Scientist: A lysine in a target loop, just after a proline and a histidine, stands out at this site. The target is a type II toxin-antitoxin system RelE/ParE family toxin from Pseudomonadota: MGTKPEVTRRLLVSESAEEDLRSISRYIATESDRATADAIRTGIISHCRRLADLPGTLGTERAELSPGLRSTPHKNYVMYFRYSGDRVEIVNVLDAHRDVAAHFSPQDDNG

The starting 64-residue minibinder is: NMSKEDKKKYEDIQEDYYTKYLELQEKLDKELKKKNPDTKKIEKLREEMDKAEEKYFAEMEKLQ

Predicted complex (target, then binder):
Amino acid sequence: MGTKPEVTRRLLVSESAEEDLRSISRYIATESDRATADAIRTGIISHCRRLADLPGTLGTERAELSPGLRSTPHKNYVMYFRYSGDRVEIVNVLDAHRDVAAHFSPQDDNG
Amino acid sequence: NMSKEDKKKYEDIQEDYYTKYLELQEKLDKELKKKNPDTKKIEKLREEMDKAEEKYFAEMEKLQ
């Protein structure tokens, strides 16, 4: 593990996204095994950290779902996130085939 | 401000990545839902997804 850069964006995981990750981990551990669940969780977090460490803005704009929302996929999941100041905040992690429009109703108070 | 060519490259990278991932995601989902999933097939699909992800980040870094 080498020396960290002096300036990186902070990666924040919202309470909702933590709940998503716990549900995903529990599901995978039950349907497969704990090692696979840990690897998927680690992969999701690693993907988001790499994205936060790059300059500019990455991912796909998803303003049609909620103002400022962006998405990026990893394995069978899609991470929904926002850039906010010097932070990247993960809002939700959902299965790729989920009906995301219903999940992100237009009454988002952060919009 | 991005040129039309740069915007097209960005969109092409995103579309190619998303399309590839959708195909792999469907195959992975189907295999994972089997009563007796084929572990070698799952591992190969995950490797292909990792390669696609690495290509995506590499190409996005070049545009930054």

Colleague: Every structure and binding outcome here is computed rather than measured. That lysine, the target's Lys75, pairs with the binder's Asp50. Substitutions are always in the binder, and each trial is compared with the parent sequence, the best design so far.

Scientist: The first trial is Y17N+E53Q+F57I. Tyr17, in helix 1, contacts target Pro73. In helix 2, Glu53 hydrogen-bonds to target His47 and His74, and Phe57 lies against target His47, Arg50, Leu51 and Leu54. Does this favour or disfavour predicted binding?

Colleague: It strongly disfavours it, and no reliable pose emerges. Losing two rings and a charge probably strips away too much, though their effects can't be separated.

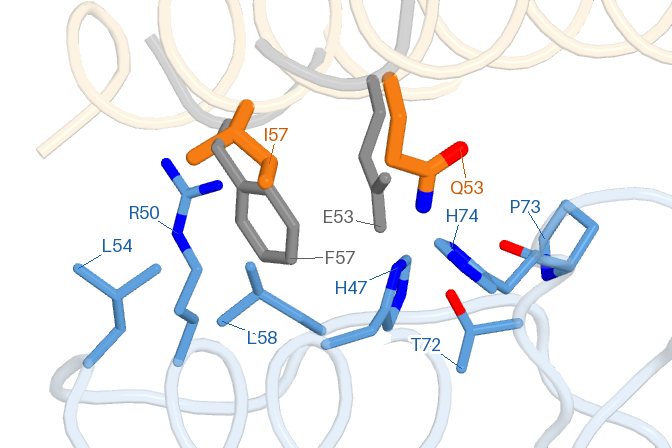
E53Q and F57I overlaid on the parent's pose near target His47, Arg50 and His74, with old side chains gray, new ones orange and target residues blue. The close-ups each come from a single predicted structure, whose polar contacts are dashed; the discussion ignores those that don't recur across predictions.

Scientist: What happens to predicted binding with E26K+E47A? These glutamates, one in each helix, have no steady target contact.

Colleague: It improves, and both carry forward. Neither replacement makes a steady contact either, so the contacts don't explain the gain.

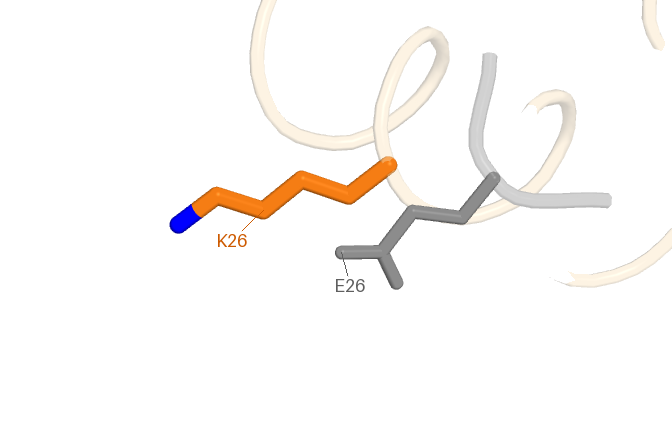
E26K, with no target residue close enough to draw.

Scientist: In L28A+F57W, Leu28 of helix 1 grazes target Asn76, and Phe57 rests on the patch around target Arg50. Is predicted binding stronger or weaker?

Colleague: Much weaker, with no dependable pose. Tryptophan may be too bulky there, or alanine too small.

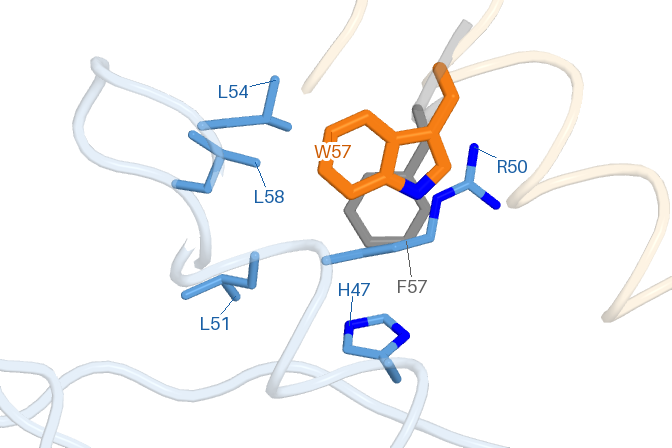
F57W overlaid on the parent's pose near target His47, Arg50 and Leu54.

Scientist: Does Y21E+D29Y do anything to predicted binding? In helix 1, Tyr21 lies against target Pro73 and His74 and bonds to the Lys75 backbone, while Asp29 bonds to target His97.

Colleague: Yes, it weakens it greatly. Tyr29 rests on His97, but Glu21 keeps only Pro73. Losing hold of the lysine's loop may outweigh the contacts gained elsewhere.

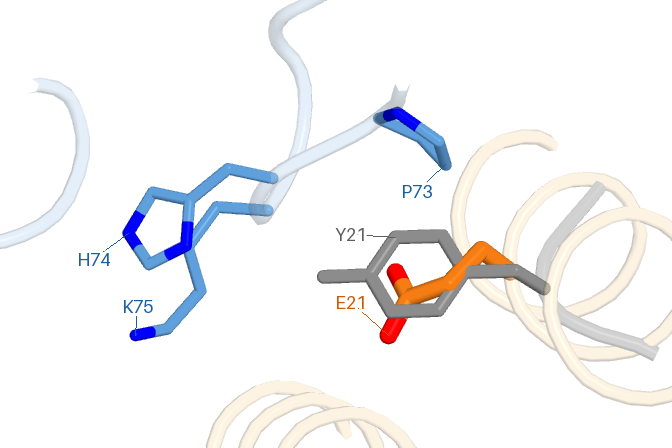
Y21E beside target Pro73, His74 and Lys75.

Scientist: Gln64, the binder's terminal residue, touches target Pro55 and bonds to the Gly56 backbone. Is Q64L predicted to be affinity-enhancing, affinity-reducing or affinity-neutral?

Colleague: Affinity-enhancing, so it joins the parent sequence. Leucine gives up the hydrogen bond but stays against Pro55, suggesting that this nonpolar corner prefers a hydrocarbon side chain.

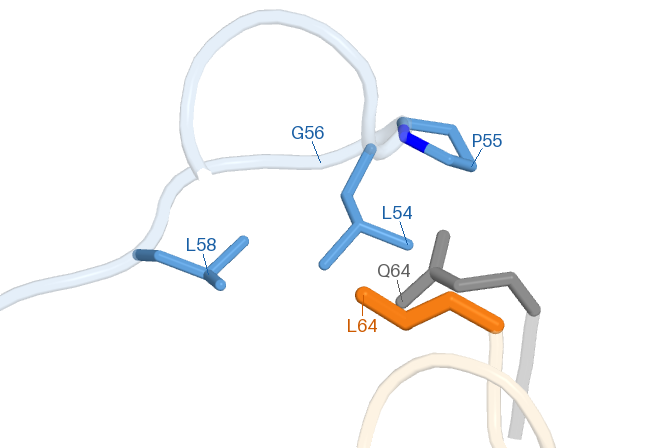
Q64L near target Leu54, Pro55 and Leu58.

Scientist: Does Q25A+M49F+L64M leave predicted binding intact? Gln25, in helix 1, bonds to the target's Lys75 backbone; Met49, in helix 2, lies against that lysine; and Leu64 touches target Pro55.

Colleague: No, it badly impairs it, leaving no trustworthy pose. A rigid ring at 49 might crowd Lys75, but any of the three could contribute.

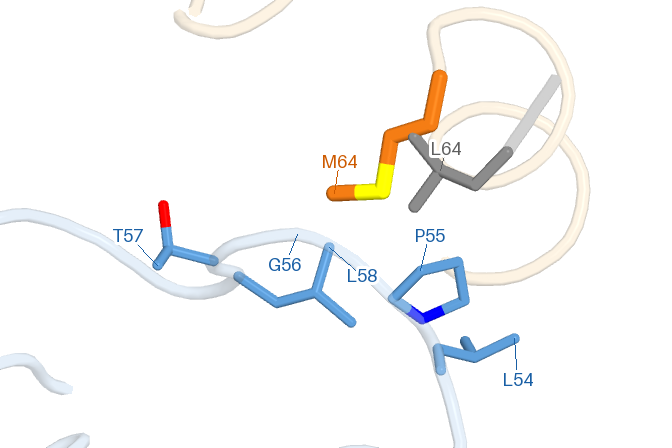
L64M near target Pro55 and Leu58.

Scientist: With E23D+L28I, Glu23 in helix 1 has no steady partner, while Leu28 now leans on target Lys75. Does this favour or disfavour predicted binding?

Colleague: It disfavours it. Neither new residue holds a contact, and the binder's Gln25 and Arg46 also release Lys75. Isoleucine branches closer to the backbone than leucine, which may spoil the fit.

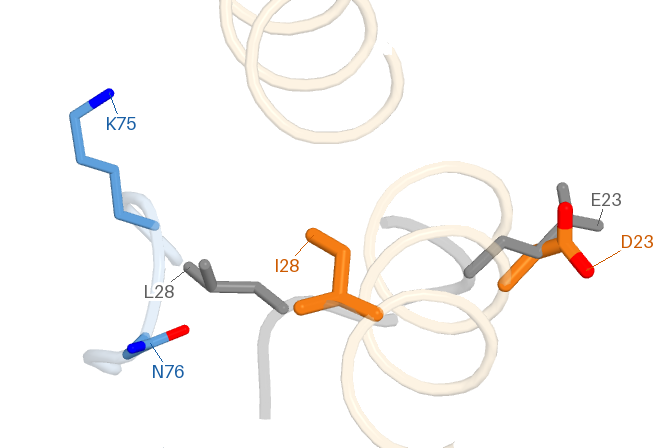
L28I and E23D, with target Lys75 and Asn76.

Scientist: What happens to predicted binding with Y17F+F57T? Tyr17 rests on target Pro73, and Phe57 spans target His47, Arg50, Leu51 and Leu54.

Colleague: It gets far weaker, and the pose is uncertain. Small, polar threonine probably can't cover that patch, though losing Tyr17's hydroxyl may matter too.

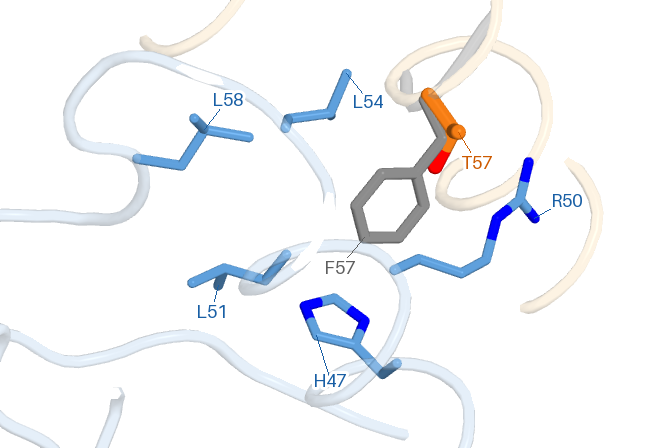
F57T overlaid on the parent's pose near target His47, Arg50 and Leu54.

Scientist: Y21D+Q25G+R46F changes three neighbours of target Lys75. Tyr21 lies along target Pro73 to Lys75, Tyr21 and Gln25 bond to the lysine's backbone, and Arg46 in helix 2 rests against it. Stronger or weaker in the prediction?

Colleague: Stronger, and all three are kept. Asp21 bonds to the backbone of target Lys75 and Asn76, while Gly25 only brushes Asn76. Phe46 removes a positive charge beside the lysine and also reaches target Thr36, Ala39 and Ile40. Aspartate's shorter reach may suit this loop better than glutamate's, but the accompanying substitutions differ, so none gets sole credit.

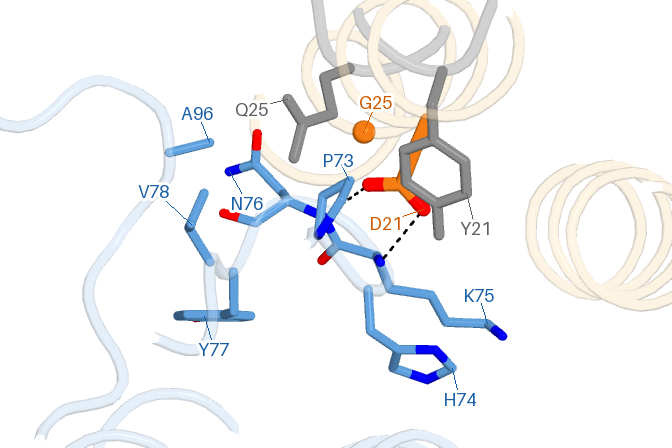
Y21D and Q25G beside target Pro73, His74, Lys75 and Asn76.

Scientist: Does Y10F+G25L+E53Y affect predicted binding at all? Tyr10, in helix 1, touches target Leu58 and bonds to target Thr57, Gly59 and Arg70. Gly25 skims target Asn76, and Glu53 bridges target His47 and His74.

Colleague: Yes, it weakens it severely, and no convincing pose remains. Tyrosine may be unable to bridge the histidines as a carboxylate does, and leucine may crowd the loop.

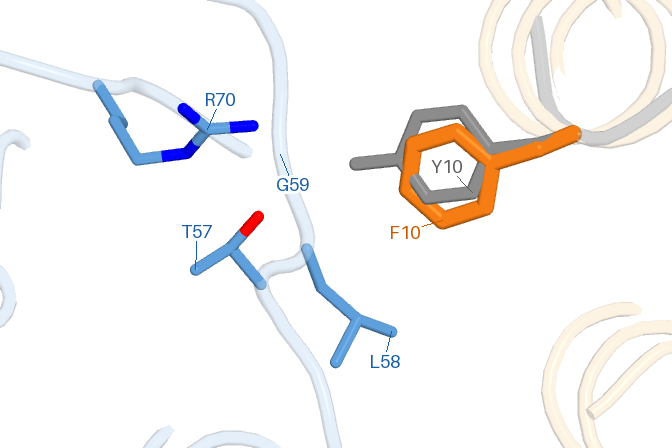
Y10F overlaid on the parent's pose near target Thr57, Leu58, Gly59 and Arg70.

Scientist: How would you categorise the predicted effect of L28V? Leu28 lightly touches target Ile40 and Lys75.

Colleague: Affinity-reducing. Valine reaches neither, and the binder's Phe46 loses target Ala39. As with isoleucine, early branching seems a poor replacement for leucine's reach.

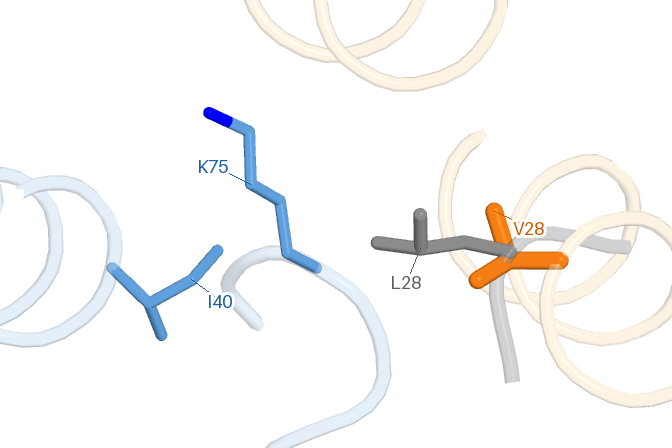
L28V near target Ile40 and Lys75.

Scientist: Does Y10F+L64I leave predicted binding intact? Tyr10 has those bonds to target Thr57, Gly59 and Arg70, and Leu64 covers target Pro55 and Leu58.

Colleague: Yes, essentially untouched, and the parent sequence stays. Phe10 loses the bonds but keeps Leu58, and Ile64 makes lighter contact. Tyr10's hydroxyl looks dispensable, which points to G25L or E53Y in the earlier combination.

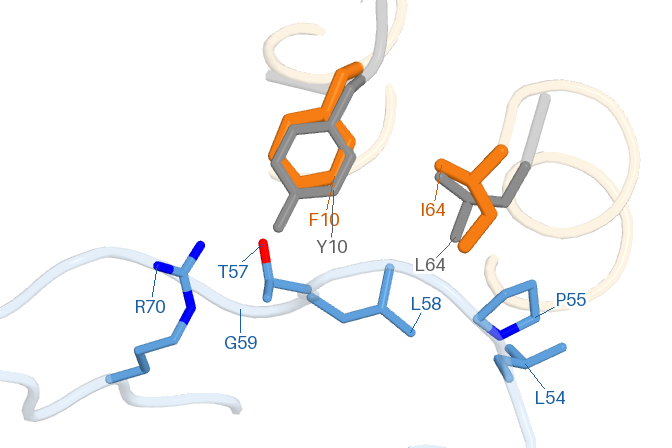
Y10F and L64I near target Pro55, Leu58 and Arg70.

Scientist: In Y17N+D21P, Tyr17 touches target His47 and Pro73, bonding to the latter's backbone, and Asp21 bonds to the target's Lys75 and Asn76 backbone. Does this favour or disfavour predicted binding?

Colleague: It heavily disfavours it. The pose shifts, and both replacements keep only Pro73. Proline can't supply aspartate's side-chain bonds and may kink helix 1, while asparagine covers less than tyrosine.

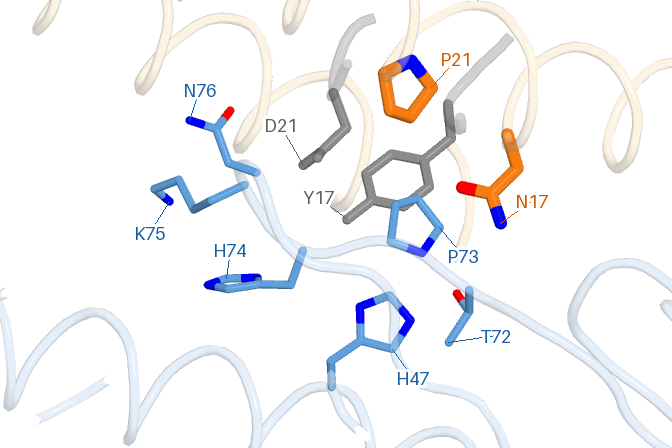
Y17N and D21P near target His47, Pro73 and Lys75.

Scientist: What happens to predicted binding with D29Y+L32V? Asp29 sits near the like-charged target Asp95, and Leu32 in helix 1 grazes target Glu31, Ser32 and Thr36.

Colleague: It gets weaker. Tyr29 rests on target Asn76, and Val32 retains only Ser32. Any relief from repulsion seems outweighed, perhaps by tyrosine's bulk or valine's shortness.

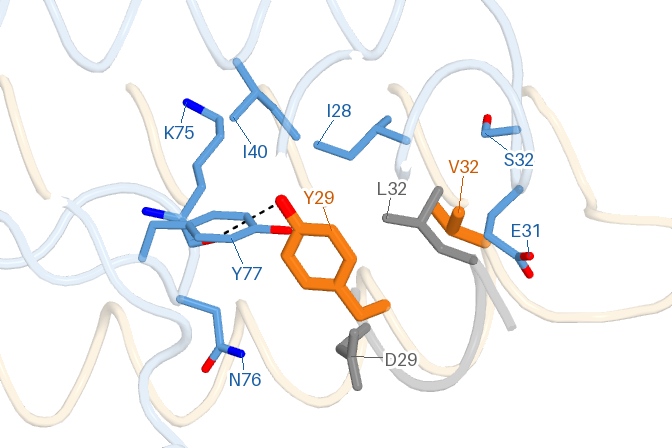
D29Y and L32V near target Glu31, Ser32 and Asn76.

Scientist: With Y17K+D21S+L64K, Tyr17 and Asp21 hold the target's Pro73 stretch, and Leu64 covers target Pro55 and Leu58. Stronger or weaker predicted binding?

Colleague: Far weaker, without a credible pose. Positive charge likely suits neither the nonpolar corner nor a site already bearing target Arg50 and Lys75.

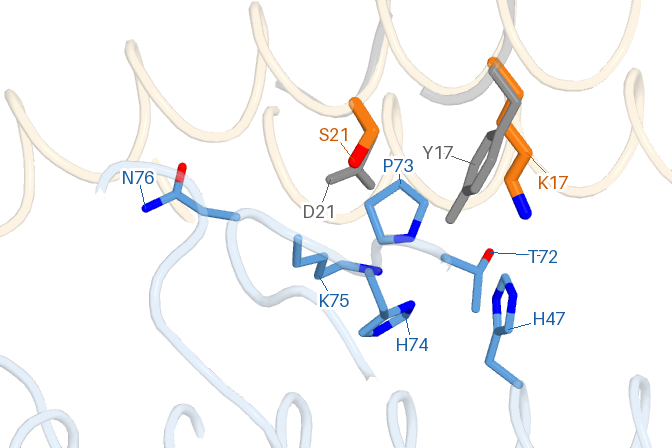
D21S and Y17K overlaid on the parent's pose near target Pro73, His74 and Lys75.

Scientist: Met49 lies against target Lys75. Does M49R do anything to predicted binding?

Colleague: Yes, it weakens it sharply. Arginine gains a bond to the Lys75 backbone, but the pose shifts: the binder's Asp21 loses target His74, and its Tyr10 loses target Gly59 and Arg70. A bulkier, positive side chain beside the lysine probably costs more than that bond repays.

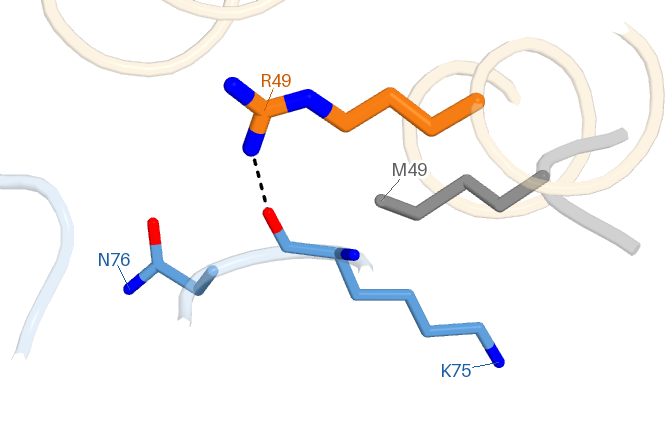
M49R beside target Lys75 and Asn76.

Scientist: How would you categorise the predicted effect of L22F+D29N? Leu22, in helix 1, skims target Ala96, and Asp29 sits near target Asp95.

Colleague: Affinity-enhancing, and both are kept. Asn29 sheds the like charge without tyrosine's bulk and bonds to target Asn76, while the binder's Tyr18 gains bonds to target Thr60 and Ser71. Phe22 has no steady contact, so asparagine is the likelier contributor, though it isn't isolated.

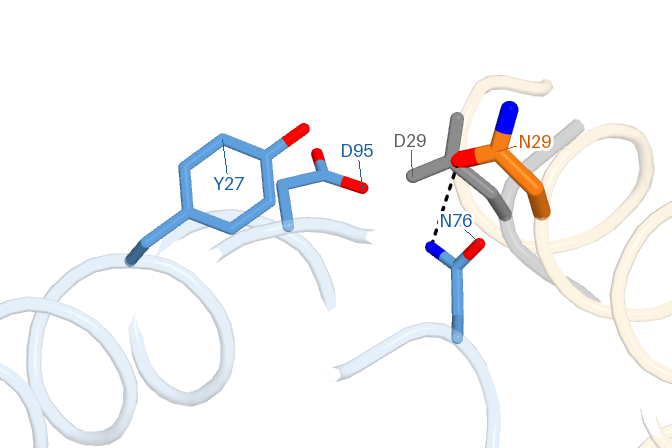
D29N near target Tyr27, Asn76 and Asp95.

Scientist: Which design comes out best overall?

Colleague: The one carrying Y21D+L22F+Q25G+E26K+D29N+R46F+E47A+Q64L, predicted to bind far better than the start, with a confidently modelled interface: NMSKEDKKKYEDIQEDYYTKDFELGKKLNKELKKKNPDTKKIEKLFAEMDKAEEKYFAEMEKLL

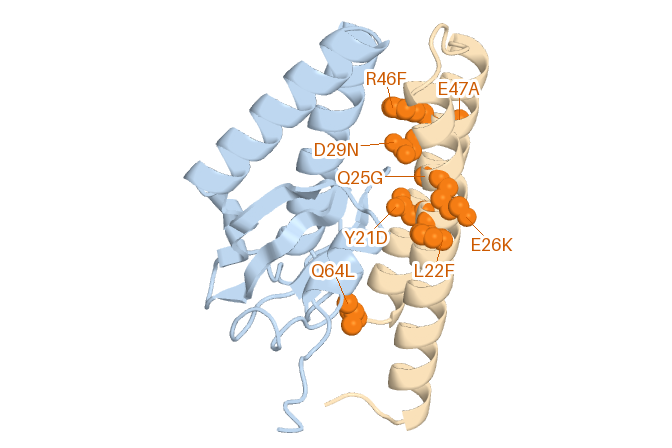
The final complex, with the target pale blue, the binder pale orange and side chains that differ from the start as orange spheres.

Scientist: So what does this target want from a binder?

Colleague: The predictions favour surrounding target Lys75 with the binder's nonpolar Leu28, Phe46 and Met49, with Asp50 pairing its charge and Asp21 bonding to its backbone. Nearby, they favour a small residue at binder position 25 and a neutral amide at 29.

They also favour the binder's Tyr17 and Tyr18 on target Pro73, its Glu53 between target His47 and His74, and its Phe57 against target His47 and Arg50, though none of these was changed alone. Binder position 64 suits leucine against target Pro55 and Leu58, while position 10 appears to tolerate phenylalanine.

They disfavour arginine at binder position 49 and early-branching side chains at 28. On evidence from combined substitutions only, they also disfavour proline at 21, tyrosine at 29 and replacing Tyr17, Glu53 or Phe57.